# Designing a Nanobody Against a Bacterial Acyl-CoA Thioesterase

The target is an acyl-CoA thioesterase from Alphaproteobacteria, a member of a family that cleaves the thioester bond of acyl-CoA. Its binding site poses a mixed chemical problem: greasy helix surface lies beside an acidic residue, an exposed strand edge and a cluster of arginines. A binder must satisfy all of these at once. Everything here, structures and outcomes alike, is a computational prediction; no assay has tested any of it.

Target sequence: MPADANPAGDIFGGWLMAHMDMAAGIVAARHCKGRAATVAVEAMKFLQPVRVGDEVSVYADLVQTGRTSMTIDVEAWRRDRTGDERSRVTQARFIFVALDAERRSRVIPRSESEDASNQSQ

Starting nanobody sequence: EVQLVESGGGVVQPGGSLRLSCAASGSIDFIYGSAWYRQAPGKQRELVALIGSTGSAGSADSVKGRFTISRVNAKDTVYLQMNSLRPEDTALYYCYMFAYAGGDNDDYWGQGTLVTVSS

Predicted starting complex, target first:
Amino acid sequence: MPADANPAGDIFGGWLMAHMDMAAGIVAARHCKGRAATVAVEAMKFLQPVRVGDEVSVYADLVQTGRTSMTIDVEAWRRDRTGDERSRVTQARFIFVALDAERRSRVIPRSESEDASNQSQ
Amino acid sequence: EVQLVESGGGVVQPGGSLRLSCAASGSIDFIYGSAWYRQAPGKQRELVALIGSTGSAGSADSVKGRFTISRVNAKDTVYLQMNSLRPEDTALYYCYMFAYAGGDNDDYWGQGTLVTVSS
């Protein structure tokens, strides 16, 4: 588990990483309808710098669900002040695990539509 | 019921420092992320610092190098260390958390603590 300590500096994209981390966590929490924790951050790529005045947008997308795990792809994009160009600045893959009250992994509840579809097939 | 309570605001001279604290008035099971926002008179609320569940943290460009967010999970407490304060930092500062508490994931906001930077 990641430490509770505040990581040093913005040189390594701490501001942006914090935004991406929070976005991924919200997606995971909503999907599993309960407690979730990050177990890994993979495929981190720092593609381009973000400059003063840039608008930054963060996109998180649930791309795979296991029995207790969720894989969330996160991208960050910049748009300059003039609005003429967008480019991807960072991407990463976050892995979350759904947890119970004792901090042990728990099975993620299926949706009603997923249950009905599975049963009919 | 969880409520966030900010403290540590006050009047300080330019160049001074303050440490804001945000404590929960109940049990928080897990904090996905925490942040500090501020709102100056006549301006929109703006994000100044945030910290995620992995401990990744950062500050907005306007306060970069001067403000640092940190968290102590054992106390469900989030801090904002503010150094080299300027008059333009005068604002009402709000604590925010997205957290699992009481069986639900939810947003939590504090009432705000006033910071005034004047000579």
């Amino acid at each position: 588990m990641p430490a509770d300590a505040n990581p040093a500096g913005d040189i390594f994209g701490g501001w942006l990483m914090a935004h991406m981390d929070m976005a991924a966590g919200i997606v995971a929490a909503r999907h599993c309808k309960g407690r979730a924790a990050t177990v890994a951050v993979e495929a981190m790529k720092f593609l381009q710098p973000v400059r003063v005045g840039d608008e930054v947008s963060v996109y998180a997308d649930l791309v795979q669900t296991g029995r207790t795990s969720m894989t969330i792809d996160v991208e960050a994009w910049r748009r300059d002040r003039t609005g003429d160009e967008r480019s991807r600045v960072t991407q990463a893959r976050f892995i979350f695990v759904a947890l119970d009250a004792e901090r042990r992994s728990r099975v993620i509840p299926r949706s009603e539509s997923e249950d009905a579809s599975n049963q009919s097939q | 019921e969880v409520q966030l309570v900010e403290s540590g605001g006050g009047v300080v001279q330019p160049g001074g420092s303050l440490r804001l604290s945000c404590a929960a008035s109940g049990s928080i099971d897990f904090i996905y992320g925490s942040a500090w926002y501020r709102q100056a008179p006549g301006k929109q609320r703006e994000l100044v610092a945030l910290i995620g569940s992995t401990g990744s943290a950062g500050s907005a460009d306007s306060v970069k190098g001067r403000f640092t967010i940190s968290r102590v999970n054992a106390k469900d407490t989030v801090y904002l260390q503010m150094n080299s304060l300027r008059p333009e930092d005068t604002a009402l500062y709000y604590c925010y958390m997205f957290a699992y508490a009481g069986g639900d994931n939810d947003d939590y906001w504090g009432q705000g603590t006033l910071v005034t930077v004047s000579s």

On the target, helix residues Trp15, Ala18, His19 and Met22 form a largely hydrophobic surface, with Asp21 alongside. Strand residues Ala36 to Thr38 offer backbone polar groups, while Arg30, Arg35 and Arg103 bring positive charge.

In the starting model, the binder's Leu50 covers the helix, Ser53 and Thr54 hydrogen-bond to Asp21, Asp29 pairs with Arg35, and Tyr32 and Phe98 reach Ala29. Each trial below changes the current best design, called the parent.

## Trial 1: p.Ser34Trp + p.Ser59Leu

With p.Ser34Trp + p.Ser59Leu in place, the binder is predicted to underperform the parent by a wide margin, so the parent stays. Ser34, in CDR1, lies lightly against target Met22; Ser59, in CDR2, lies near Asp10 and Trp15. The variant gives no reliable modelled interface, so new contacts cannot be read. Two much larger side chains may crowd these spots, but the pair cannot be separated.

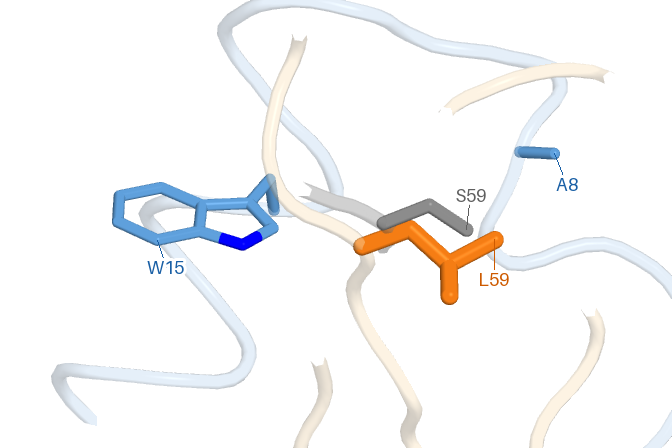
Close-up of p.Ser59Leu, with the old side chain gray, the new one orange, and target residues Ala8 and Trp15 blue. These views use one predicted model apiece and draw its polar contacts as dashes; a bond that most other predictions lack is treated as absent in the text.

## Trial 2: p.Ala57Phe + p.Ser59Ile

Here's the takeaway for p.Ala57Phe + p.Ser59Ile: predicted binding deteriorates, and the parent is kept. Both positions are in CDR2. Ala57 makes only light contact with target Gly14, Trp15 and Ala18, and Ser59 again sits near Asp10 and Trp15. The model loses a dependable pose. Added bulk is a plausible cause, though neither mutation can be blamed alone.

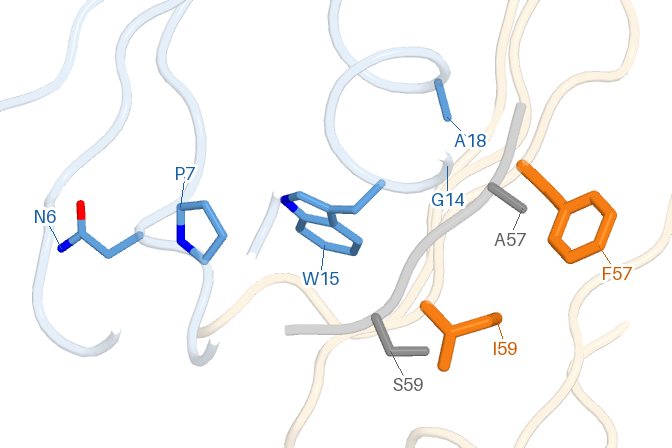
Close-up of p.Ala57Phe and p.Ser59Ile near target residues Asn6, Pro7, Gly14, Trp15 and Ala18.

## Trial 3: p.Phe98Leu

For the p.Phe98Leu variant, the interface with the target is predicted to be worse, and the parent stays. Phe98, in CDR3, packs against target Ile26 and Ala29. Leu98 keeps Ile26 but loses Ala29. Elsewhere, binder Tyr96 loses Met22 while Phe30 gains Ala36. The smaller, non-aromatic side chain probably covers less of the helix.

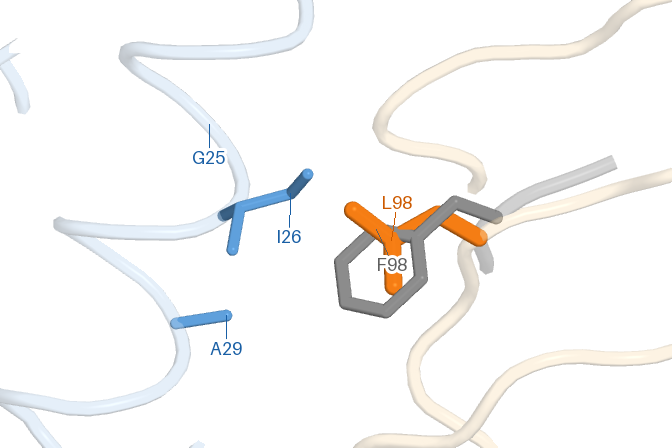
Close-up of p.Phe98Leu beside target residues Gly25, Ile26 and Ala29.

## Trial 4: p.Leu50Thr + p.Gly55Val

Tagged p.Leu50Thr + p.Gly55Val, the binder is now predicted to bind the target far less readily; the parent is unchanged. Both residues are in CDR2. Leu50 packs against target Trp15, Ala18, His19 and Met22, whereas Gly55 only skims Asp21. No trustworthy pose emerges for the variant. Thr50 is smaller and more polar than Leu, which may suit this greasy surface poorly, but Val55 could also contribute.

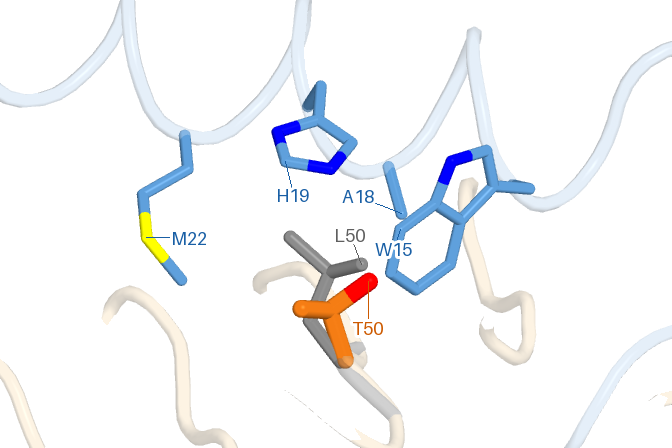
Close-up of p.Leu50Thr, laid onto the earlier design's pose, with target residues Trp15, Ala18, His19 and Met22.

## Trial 5: p.Tyr32Gln

The p.Tyr32Gln mutation may render the binder more potent than the parent, the model predicts, and this variant becomes the new parent. Tyr32, in CDR1, packs on target Gly25, Ala29 and Ala36 and hydrogen-bonds to the backbone of Gly34 and Ala36. Gln32 keeps Ala29 and the Ala36 backbone bond. Around it, binder Asp107 gains a salt bridge with Arg30, and Phe98 shifts from Ala29 to Arg30. A compact, polar side chain seems enough beside this strand, and the new charge pairing may help.

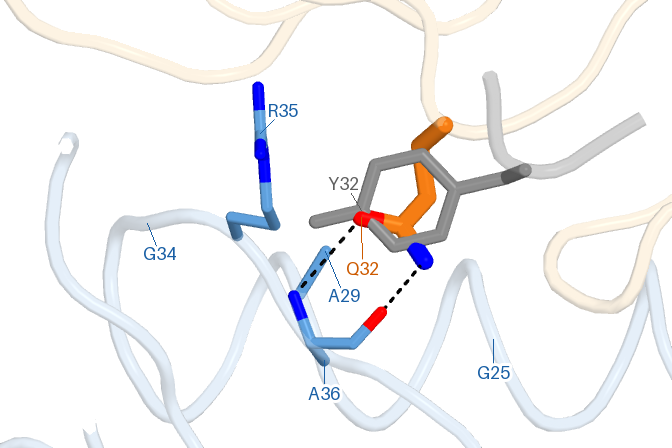
Close-up of p.Tyr32Gln near target residues Gly25, Ala29, Gly34, Arg35 and Ala36.

## Trial 6: p.Ser56Ala

Binding with p.Ser56Ala is predicted to hold at about the parent's level, so the parent carries on. Ser56, in CDR2, packs against target Ala18, and Ala56 touches it only lightly. The hydroxyl makes no hydrogen bond to the target in the parent model, which may be why its removal costs little.

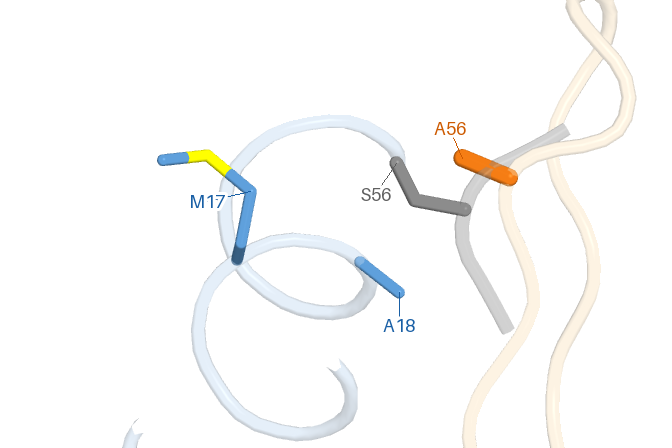
Close-up of p.Ser56Ala with target residues Met17 and Ala18.

## Trial 7: p.Gln32Glu

With p.Gln32Glu in place, the binder is predicted to underperform the parent, which is retained. Gln32 packs on target Ala29 and hydrogen-bonds to the backbone of Ala36. Glu32 keeps the packing but loses that bond. The two side chains are nearly the same size, so the swap from a neutral amide to a negative charge is the likely problem.

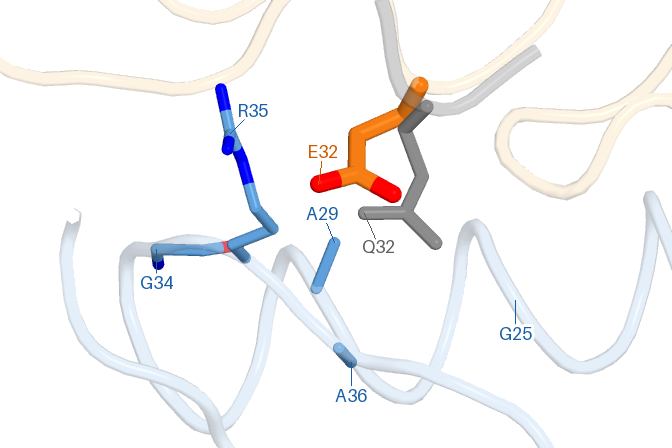
Close-up of p.Gln32Glu near target residues Gly25, Ala29, Gly34, Arg35 and Ala36.

## Trial 8: p.Phe98Tyr

Here's the takeaway for p.Phe98Tyr: predicted binding holds roughly steady, and the parent stays. In CDR3, Phe98 packs on target Ile26 and Arg30. Tyr98 keeps Ile26 and hydrogen-bonds to Arg30, but binder Asp107 loses its salt bridge with that same arginine. One polar contact may simply offset the other.

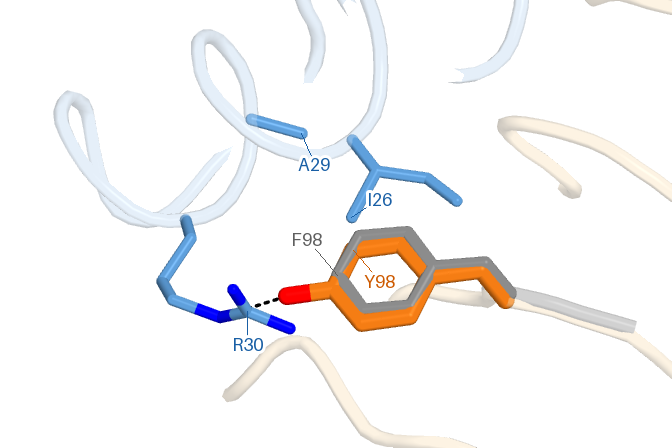
Close-up of p.Phe98Tyr with target residues Ile26, Ala29 and Arg30.

## Trial 9: p.Ser53Asn + p.Phe98Tyr

For the p.Ser53Asn + p.Phe98Tyr variant, the interface with the target is predicted to be better, and it becomes the new parent. Ser53, in CDR2, lies loosely near target Asp21, Ala36, Thr38 and Phe96. Asn53 forms a backbone hydrogen bond to Asp21, and its side chain hydrogen-bonds to Thr38, including the Thr38 backbone. Tyr98 again trades Asp107's salt bridge for its own bond to Arg30, while binder Asp29 regains Arg35. Because Tyr98 alone changes little, Asn53 is the likelier source of the gain, perhaps through its longer polar side chain.

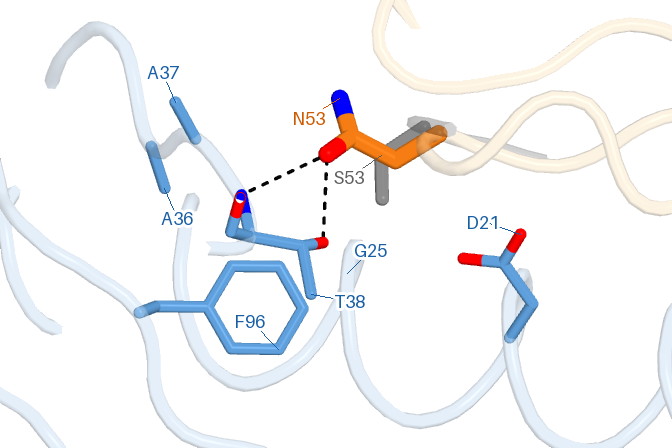
Close-up of p.Ser53Asn near target residues Asp21, Gly25, Ala36, Ala37, Thr38 and Phe96.

## Trial 10: p.Leu50Phe + p.Gly52Ala

Tagged p.Leu50Phe + p.Gly52Ala, the binder is now predicted to bind the target far less readily, and the parent remains. Leu50 still packs on target Trp15, Ala18, His19 and Met22; Gly52, also in CDR2, lightly meets Asp21 and Met22. The variant's pose is too uncertain to interpret. Phe50 is hydrophobic but larger, so size may matter here as well as greasiness, though Ala52 is not excluded.

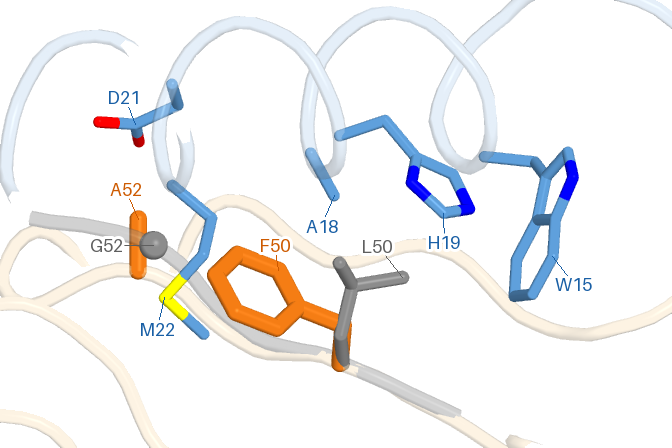
Close-up of p.Leu50Phe and p.Gly52Ala, laid onto the earlier design's pose, with target residues Trp15, Ala18, His19, Asp21 and Met22.

## Trial 11: p.Asp29Glu + p.Tyr100Ile

Together, p.Asp29Glu + p.Tyr100Ile may render the binder much less potent than the parent, the model predicts, so the parent stays. Asp29, in CDR1, forms a salt bridge with target Arg35 and a backbone hydrogen bond to Arg103. Glu29 holds no steady target contact. In CDR3, Ile100 keeps Tyr100's packing on Gly34 and Arg35. The lost contacts point toward Glu29, whose extra length may misplace the charge, but the trial does not isolate it.

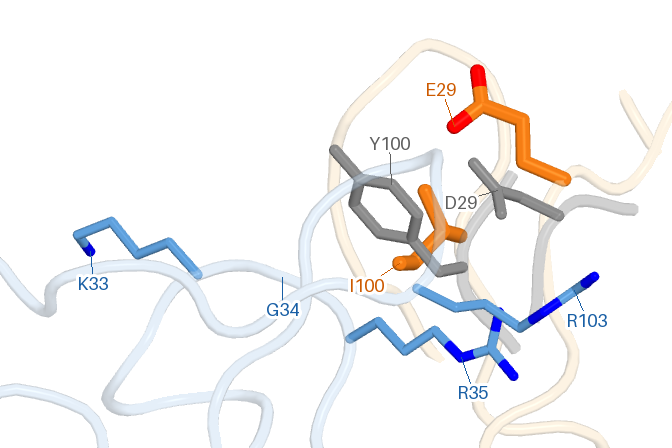
Close-up of p.Tyr100Ile and p.Asp29Glu near target residues Lys33, Gly34, Arg35 and Arg103.

## Trial 12: p.Thr54Ser + p.Asp107Glu

Binding with p.Thr54Ser + p.Asp107Glu is predicted to improve, and the variant becomes the new parent. Thr54, in CDR2, makes backbone and side-chain hydrogen bonds to target Asp21 and packs on Asp21 and Thr38. Ser54 keeps both bonds and the Thr38 packing. In CDR3, residue 107 has no steady contact before or after. Binder Phe30 gains Leu99, but the contacts do not clearly explain the improvement or assign it to either mutation.

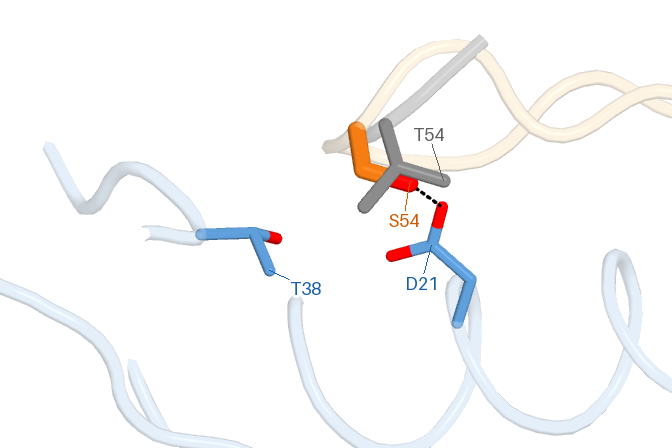
Close-up of p.Thr54Ser with target residues Asp21 and Thr38.

## Trial 13: p.Asn53Arg + p.Asp104Glu

With p.Asn53Arg + p.Asp104Glu in place, the binder is predicted to fall far short of the parent, which is kept. Asn53 hydrogen-bonds to target Asp21, Ala36 and Thr38 and packs on Ala37 and Phe96. Asp104, in CDR3, has no steady contact. The variant yields no dependable pose. Arg53 is much larger than Asn and may not fit this well-used spot, although Glu104 changes too.

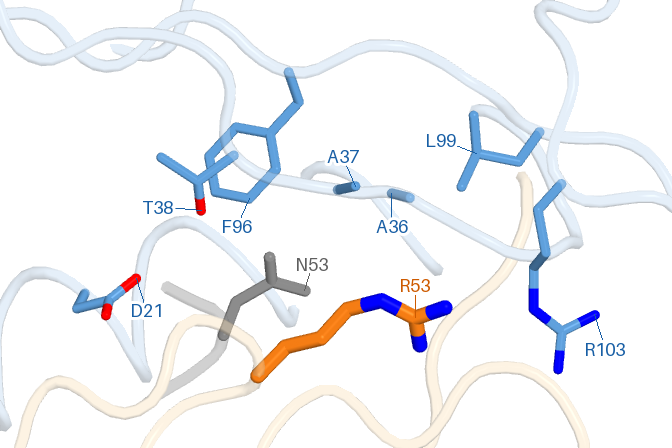
Close-up of p.Asn53Arg, laid onto the earlier design's pose, with target residues Asp21, Ala36, Ala37, Thr38, Phe96, Leu99 and Arg103.

## Trial 14: p.Ser56Ala

Here's the takeaway for p.Ser56Ala in this newer parent: predicted binding is about the same, and the parent stays. Ser56 packs on target Met17 and Asp21; Ala56 packs on Met17 and Ala18. As in the earlier background, a small side chain appears sufficient, with or without the hydroxyl.

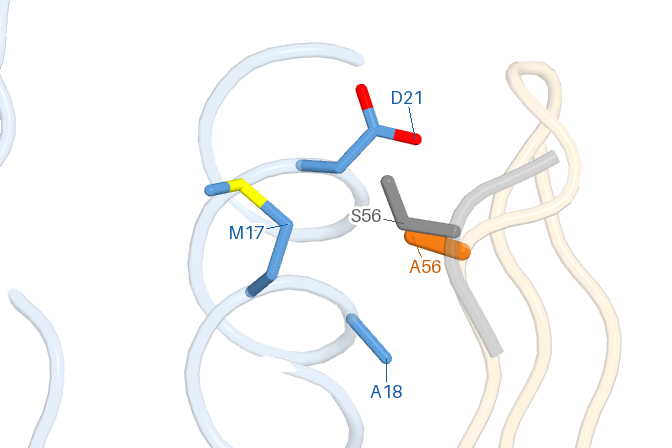
Close-up of p.Ser56Ala near target residues Met17, Ala18 and Asp21.

## Trial 15: p.Gly58Ser

For the p.Gly58Ser variant, the interface with the target is predicted to be about as good as before, so the parent stays. Gly58, in CDR2, lightly meets target Gly14, Trp15 and Ala18. Ser58 packs on Trp15 and hydrogen-bonds to its backbone. Meanwhile, binder Phe30 loses Leu99, Asn53 loses Ala37 and Ser56 loses Met17. These losses may cancel the local gain.

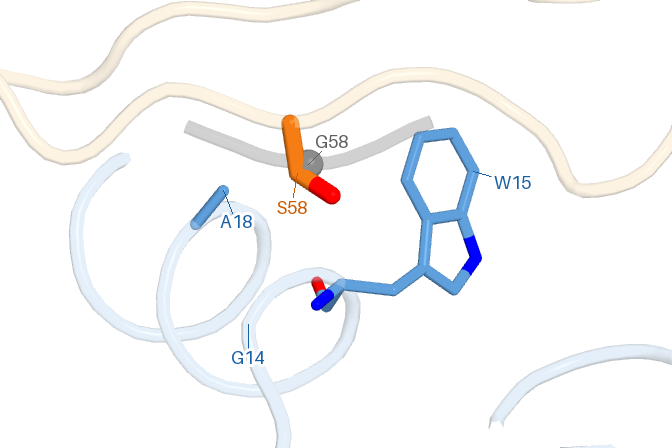
Close-up of p.Gly58Ser with target residues Gly14, Trp15 and Ala18.

## Trial 16: p.Ser56Asp + p.Tyr98Phe

Tagged p.Ser56Asp + p.Tyr98Phe, the binder is now predicted to bind the target far less readily; the parent is retained. Asp56 places a negative charge close to target Asp21. Phe98 keeps Ile26 and packs on Arg30, but binder Asp29 loses its contacts with Arg35 and Arg103. Since Phe and Tyr score alike at position 98 in an earlier background, repulsion between the two acids is the likelier cause.

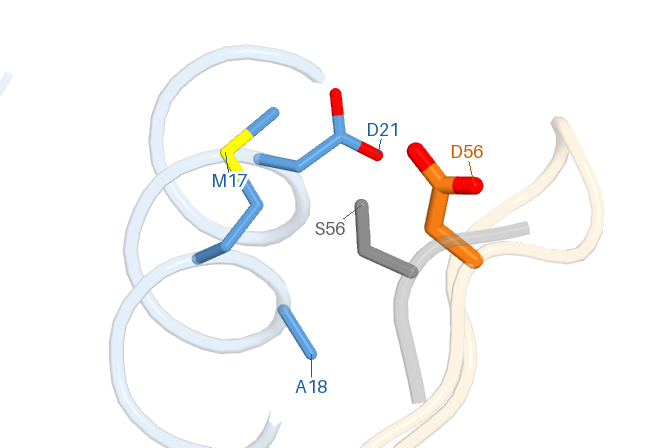
Close-up of p.Ser56Asp near target residues Met17, Ala18 and Asp21.

## Trial 17: p.Phe30Ser + p.Asn53Ser

The pair p.Phe30Ser + p.Asn53Ser may render the binder less potent than the parent, the model predicts, so the parent stays. Phe30, in CDR1, packs on target Arg35, Ala36, Leu99 and Arg103; Ser30 keeps only Arg35. Ser53 retains a hydrogen bond to Thr38 but loses those to Asp21 and Ala36. Smaller side chains probably give up contact at both positions, and their shares cannot be separated.

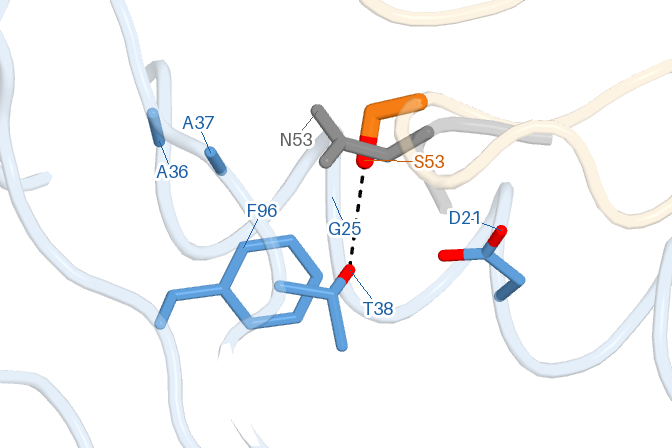
Close-up of p.Asn53Ser with target residues Asp21, Gly25, Ala36, Ala37, Thr38 and Phe96.

## The best design

The best-predicted design is the Trial 12 variant, computed to be far better than the start. It combines p.Tyr32Gln + p.Ser53Asn + p.Thr54Ser + p.Phe98Tyr + p.Asp107Glu.

Best design sequence: EVQLVESGGGVVQPGGSLRLSCAASGSIDFIQGSAWYRQAPGKQRELVALIGNSGSAGSADSVKGRFTISRVNAKDTVYLQMNSLRPEDTALYYCYMYAYAGGDNDEYWGQGTLVTVSS

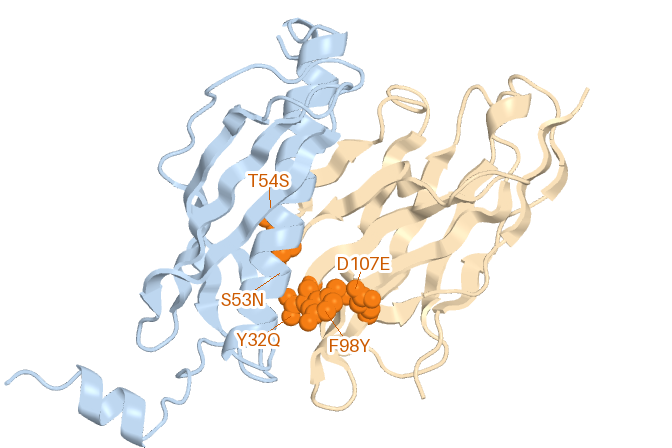
The whole complex, with the target pale blue, the binder pale orange, and side chains that differ from the start shown as orange spheres.

## What this target wants from a binder

The predictions favor a hydrophobic, leucine-sized side chain at position 50, facing Trp15, Ala18, His19 and Met22; both replacements do badly, though always with a partner mutation. Position 98 favors an aromatic ring against Ile26, with Phe and Tyr nearly interchangeable.

Beside the strand, position 32 favors a neutral polar side chain: Gln is predicted to beat both Tyr and Glu. Asn suits position 53, where it links Asp21 to the strand, while Ser and Arg accompany losses. Ser54 keeps the Asp21 hydrogen bonds, but its own benefit is unproven. Asp29 appears well matched to Arg35 and Arg103, and Phe30 adds useful packing nearby; neither is tested alone.

Position 56 tolerates Ser or Ala, but a negative charge near Asp21 looks risky. Position 58 accepts Gly or Ser. Large hydrophobic side chains at positions 34, 57 and 59 are best avoided, with the caution that they are tried only in pairs.